Designing a nanobody against a PqqD family protein from Methanosarcina mazei

The chemical problem at this site is that it mixes an exposed beta strand, whose backbone needs hydrogen bond partners, with helices that carry both greasy side chains and glutamates. A binder has to cover the nonpolar surface without stranding polar groups away from water. The target is a PqqD family protein from Methanosarcina mazei, possibly just one domain of it. All structures and outcomes here come from computational prediction, and none has been checked by experiment.

Target sequence: MSSNSEKEKMESYFYKIKSKRPEITALAWMADSHYNNIIIKIEGTGVKIVLDSIESSIWKLIFEGFITAEQLINFADENGFDMEKTVRILYNMEKEKIISLRSNSIWNEEV

Starting nanobody: QVQLQESGGGLVQAGGSLRLSCAASGTIIGILISGWYRQAPGKERELVASITSDGSTNYADSVKGRFTISRDNAKNTVYLQMNSLKPEDTAVYYCAVGETYTLSGEGIYDYWGQGTQVTVSS

Numbering is sequential along each chain, so it differs from standard antibody schemes. At the start, the binder's CDR3 runs along the target strand: E99 and Y101 make backbone hydrogen bonds to it, T100 lies against it, and L103 reaches toward the helices. In CDR1, I31 and L32 meet target G46. Each mutant is built on, and compared with, the current lead, initially this starting design. Mutations always refer to the binder.

1. G98Y with S104Y: predicted binding is greatly reduced. These small CDR3 residues only graze the target, G98 at V47 and S104 at N92, and with both replaced the model finds no reliable binding mode. One or both rings may be too bulky, but the pair cannot tell us which.

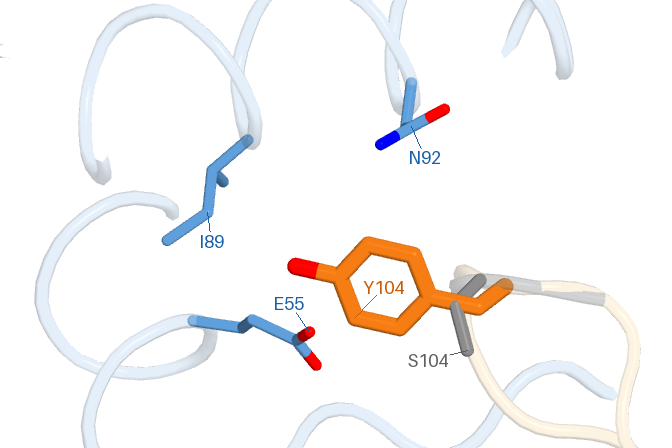
S104Y beside target E55, I89 and N92, with the old side chain gray, the new one orange and target residues blue. Dashes in these pictures mark polar contacts in a single prediction; the discussion ignores those that don't recur across predictions.

2. I31V with S53R ranks lower. I31 rests on target G46 and shares a backbone hydrogen bond with it, whereas V31 merely brushes T45, and the binder's L32 also loses G46. In CDR2, R53 stays as peripheral as the serine was. CDR1 seems to loosen its hold, though either mutation could be responsible.

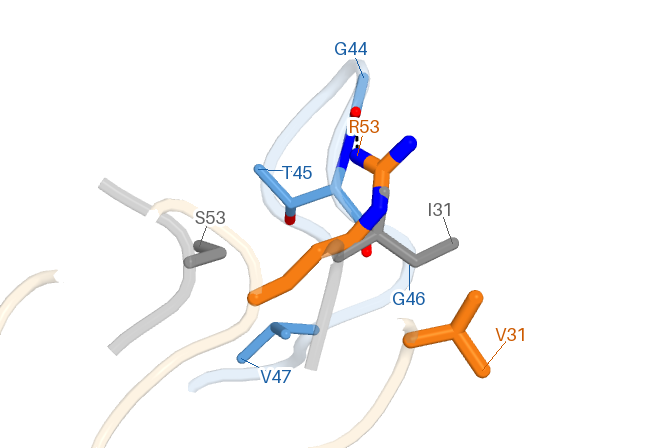
I31V and S53R with target G44, T45, G46 and V47.

3. I29H with Y101K is predicted to bind more tightly and becomes the current lead. K101 keeps the tyrosine's backbone hydrogen bonds to target K48 and V50 and its packing on V47 and I49, while the hydrogen bond to E96 becomes a salt bridge. Lysine suits this spot, with a hydrocarbon stem for the strand and a positive tip for the glutamate. That is the likelier source of the gain, but H29 in CDR1 adds light contact with T45 and G46 and may contribute. L32 loses its contact with G46.

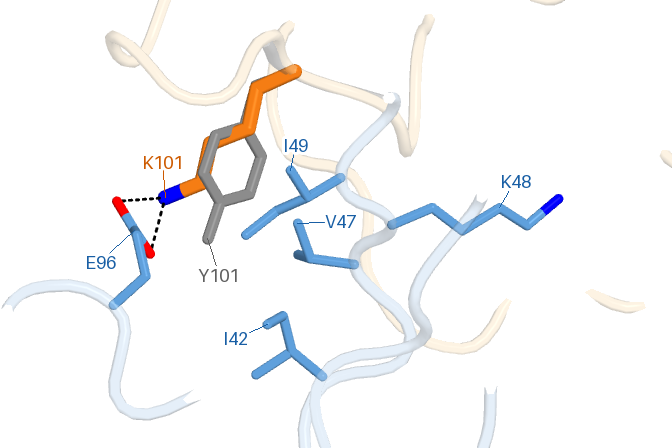
Y101K with target I42, V47, K48, I49 and E96.

4. T100L with S104M ranks worse. Leucine covers target K48 and V50 as threonine does, and methionine, like serine, hardly reaches N92. However, the binder's E99 loses its backbone hydrogen bond to K48, which suggests that the greasier loop pairs less well with the strand.

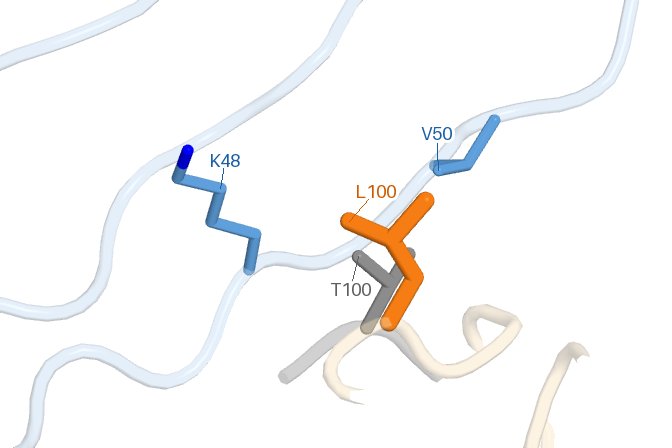
T100L with target K48 and V50.

5. S104N with Y111S leaves predicted binding essentially unchanged. N104 gains a hydrogen bond to target N92, while the binder's K101 loses its packing on V47. Neither residue at 111 makes lasting contact. An exposed hydrogen bond often earns little, because water can satisfy the same groups. The lead stays.

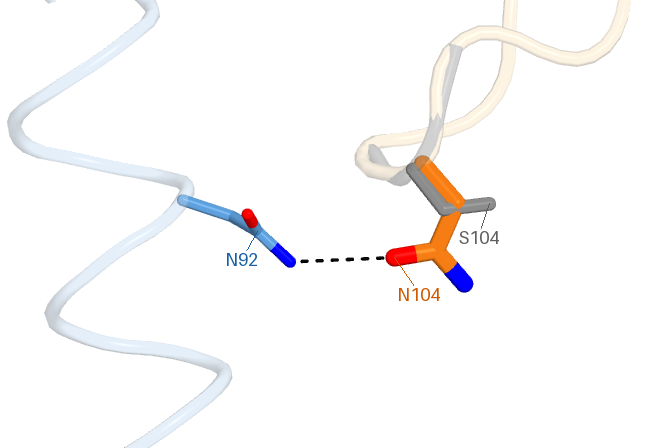
S104N with target N92.

6. G30S with E99D ranks about level, and neither is kept. The shorter acid preserves both the salt bridge and the backbone hydrogen bond to target K48. In CDR1, the lead's G30 has a backbone hydrogen bond to T45, which S30 trades for slight contact with T45 and V47. The pair appears tolerated.

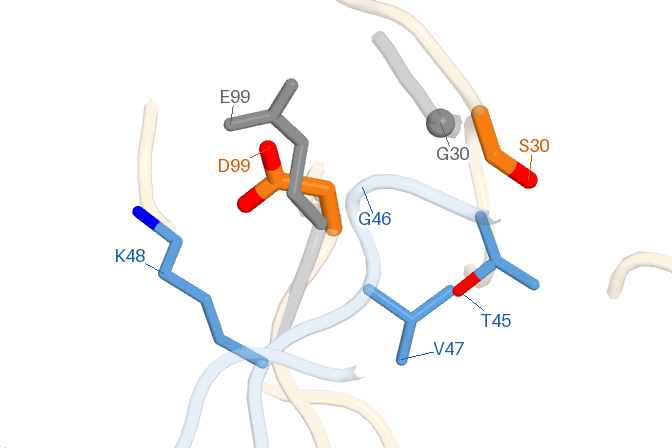
E99D and G30S with target T45, G46, V47 and K48.

7. E99N improves predicted binding and is carried forward. Asparagine gives up the salt bridge to target K48, keeps the backbone hydrogen bond there, and adds a hydrogen bond to the backbone of G46. An amide can donate a hydrogen bond, which a carboxylate cannot. Since this mutation stands alone, it is good evidence that engaging the target backbone is worth more here than pairing with a flexible lysine.

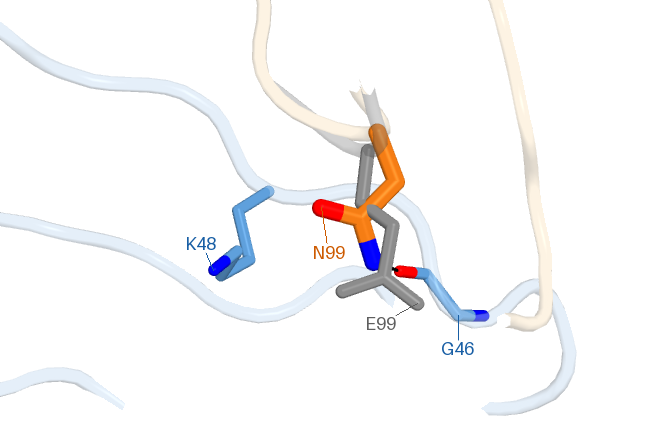
E99N with target G46 and K48.

8. N99H with G107Y ranks higher and takes over as the current lead. Histidine can also donate a hydrogen bond, and it keeps the asparagine's links to target G46 and K48. Position 107 in CDR3 has no stable target contact before or after. The contacts don't explain the gain; a better fit at 99 and a stiffer loop after losing glycine are both possible.

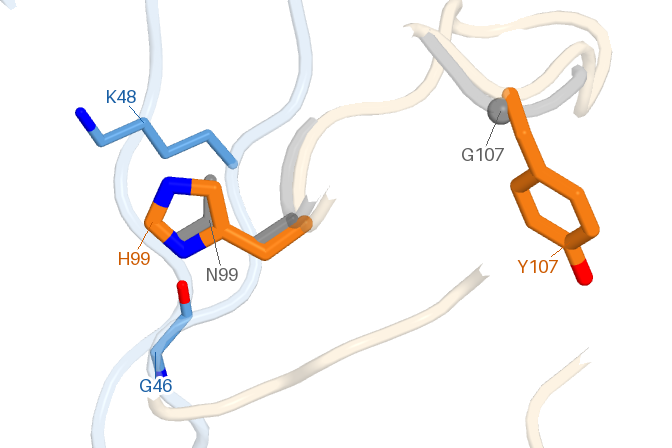
N99H and G107Y, with target G46 and K48.

9. G30L with T102L is predicted to bind far more weakly. In the lead, G30 bonds to the backbone of target T45, and T102 sits lightly against I49 and V50. The mutant has no dependable placement. Leucine might crowd the CDR1 contact or disturb CDR3 along the strand, and the two effects cannot be separated.

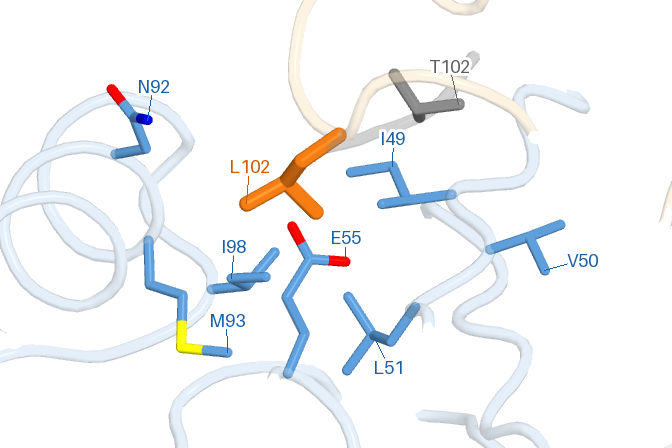
T102L with target I49, V50, L51, E55, N92, M93 and I98.

10. T100R with I108L ranks much lower. R100 still lies on target K48 and V50, and L108 in CDR3 actually makes fuller contact with V50 than isoleucine does, so the contacts alone don't account for the drop. Arginine could be repelled by K48, or the loop may simply need its threonine.

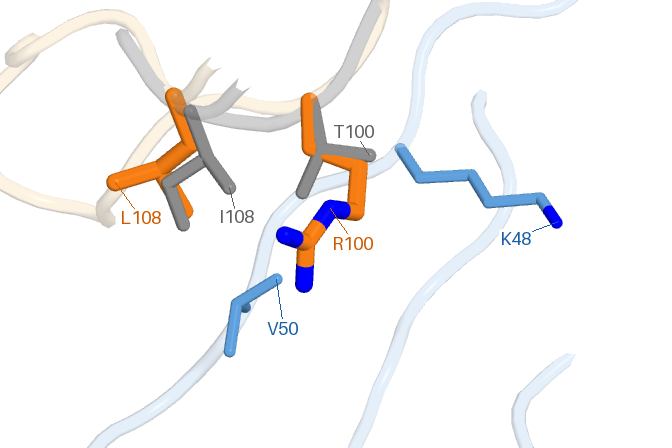
T100R and I108L with target K48 and V50.

11. L103K sharply reduces predicted binding. The leucine nestles among target I49, L51, E55, I89, N92 and M93, a largely nonpolar pocket between strand and helices. With lysine, the complex is no longer modelled with confidence. Burying a charge there probably costs more than nearby E55 can repay. This single mutation marks 103 as a key position.

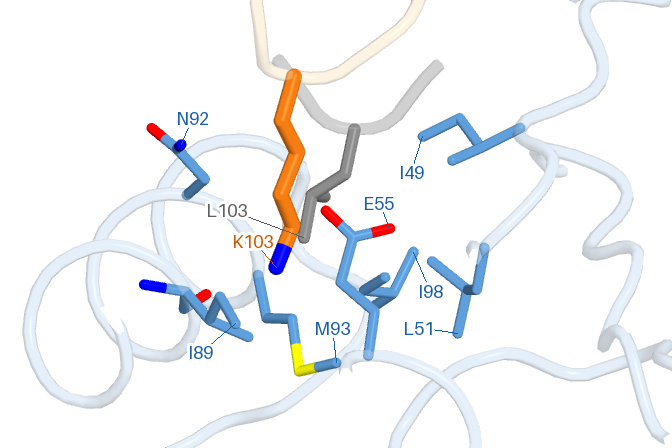
L103K, overlaid on the earlier design's pose, with target I49, L51, E55, I89, N92, M93 and I98.

12. K101I with L103G ranks far worse. Isoleucine cannot replace the salt bridge to target E96, and glycine has no side chain for the pocket that leucine fills. No convincing pose remains. Either loss could be enough, so this says little about isoleucine at 101 by itself.

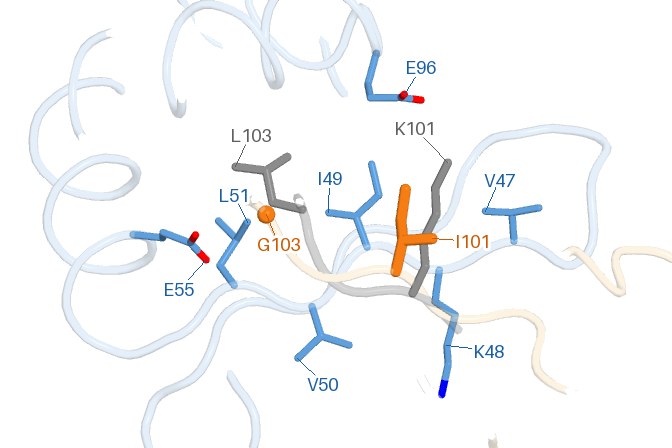
K101I and L103G with target V47, K48, I49, V50, L51, E55 and E96.

13. K101E with L103Y is predicted to bind much more weakly. In the lead's arrangement, E101 would face the like charge of target E96, and tyrosine would push a larger ring and a hydroxyl into the leucine's pocket. Both are plausible reasons why the model cannot settle on a complex, but neither is tested separately.

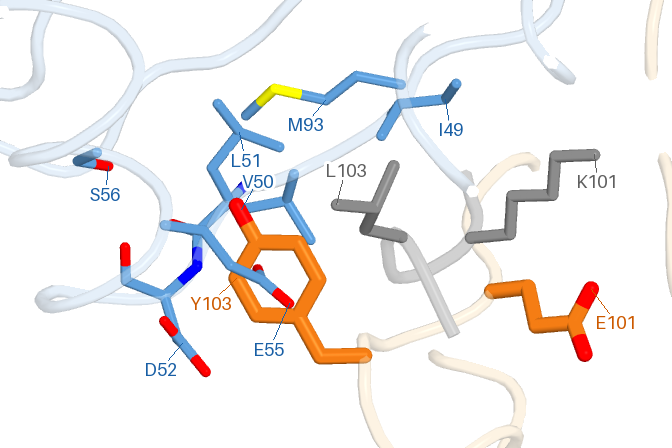
K101E and L103Y, overlaid on the earlier design's pose, with target I49, V50, L51, D52, E55, S56 and M93.

14. S104V makes no real difference to predicted binding. In the current lead S104 has no persistent target contact. Valine just reaches target N92, while the binder's L103 loses contact with I49. Position 104 looks like a rim site that accepts a modest side chain without rewarding it, and serine stays.

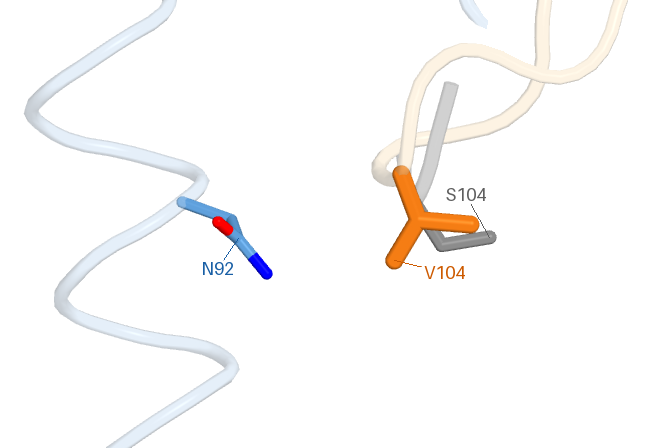
S104V with target N92.

15. L103V with S104G ranks far lower. Valine still meets target L51, E55, N92 and M93 but no longer reaches I49 or I89, and G104 only skims N92. Further along the loop, H99 loses its hydrogen bond to target G46. The shorter side chain probably underfills the pocket, although added flexibility from glycine may share the blame.

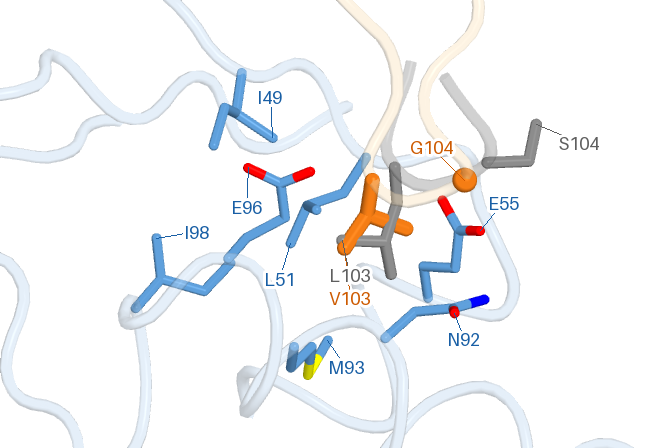
L103V and S104G with target I49, L51, E55, N92, M93, E96 and I98.

16. T100V with T102V greatly reduces predicted binding. V100 keeps target K48 but loses V50, and V102 retains only a faint contact with V50. The binder shifts on the target, and the bond from H99 to G46 disappears. Valine has nearly the shape of threonine, so the result suggests that at least one of the hydroxyls matters.

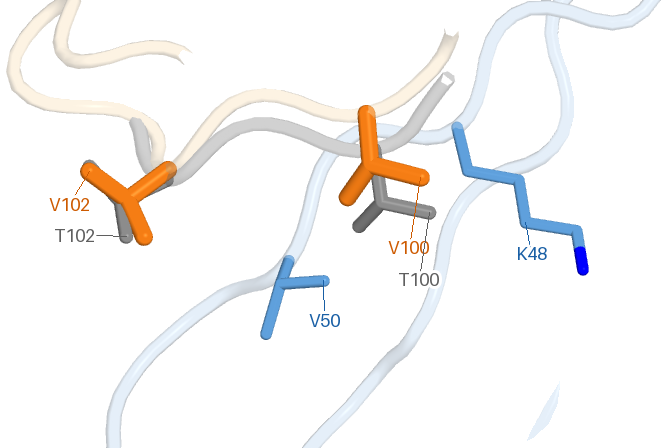
T100V and T102V with target K48 and V50.

17. H29V with H99D ranks worse. V29 brushes target T45 and G46 just as histidine does. D99 keeps the backbone bond to K48, packs against it and restores the salt bridge, but lacks the hydrogen bond to G46. This agrees with the preference for a donor seen in mutant 7, though a contribution from position 29 cannot be excluded.

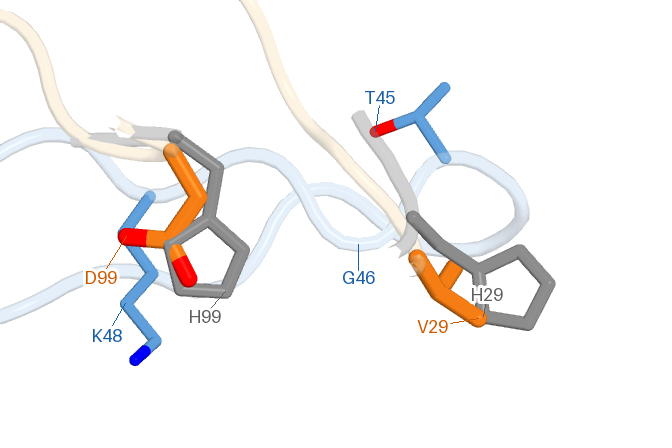
H29V and H99D with target T45, G46 and K48.

18. T100L with L103A is predicted to bind far more weakly. The mutant replaces the threonine lying on target K48 and V50 and leaves only a methyl group for the pocket, and its placement becomes uncertain. An underfilled pocket is a likely cause, but T100L also appears in the lower-ranking mutant 4.

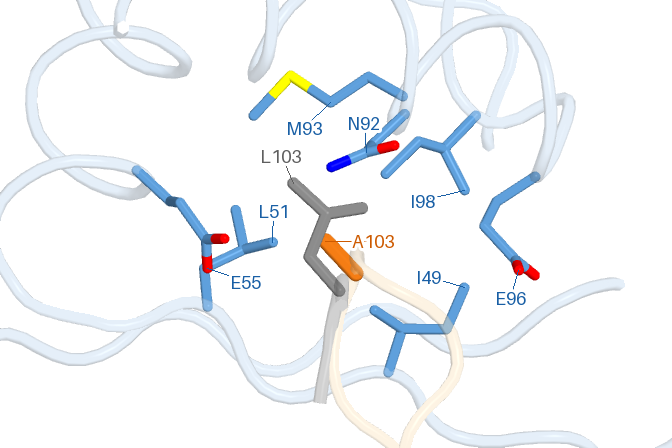
L103A with target I49, L51, E55, N92, M93, E96 and I98.

19. T100V ranks much worse. Valine preserves the packing on target K48 and V50, yet the neighboring H99 loses its hydrogen bond to G46. The only chemical difference is a methyl in place of a hydroxyl. That hydroxyl may help hold the loop in shape or remain favorably hydrated, which would also fit the mutants carrying leucine or arginine here.

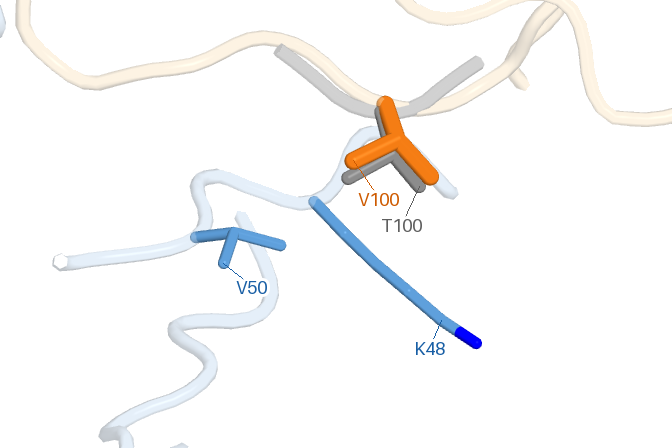
T100V with target K48 and V50.

The best design overall is mutant 8, which carries I29H, E99H, Y101K and G107Y relative to the start. It ranks far higher than the starting nanobody, and its interface is predicted with confidence.

Final nanobody: QVQLQESGGGLVQAGGSLRLSCAASGTIHGILISGWYRQAPGKERELVASITSDGSTNYADSVKGRFTISRDNAKNTVYLQMNSLKPEDTAVYYCAVGHTKTLSGEYIYDYWGQGTQVTVSS

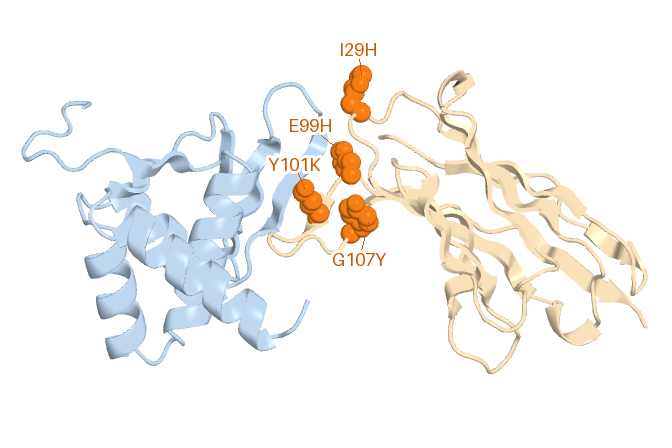
The whole final complex, with the target pale blue, the binder pale orange and side chains that differ from the start as orange spheres.

For this target, the predictions favor a CDR3 that pairs with the backbone of K48 and V50, with binder positions 99, 100, 101 and 103 carrying the interface. Position 99 does best with a hydrogen bond donor for target G46, such as histidine or asparagine. Position 100 favors threonine against K48 and V50. At 101, the preferred lysine lies over I49 and pairs with E96, while 103 favors leucine in the pocket lined by I49, L51, I89 and M93. CDR1 supports this with G30 bonded to target T45 and L32 on V47.

The clearest things to avoid are lysine at 103 and valine at 100, each predicted to be very damaging alone. Smaller or aromatic residues at 103, loss of the positive charge at 101 and greasier residues at 102 also fare badly, though only in double mutants. An acid at 99 is less favored than a donor, and extra contact from 104 brings no predicted benefit.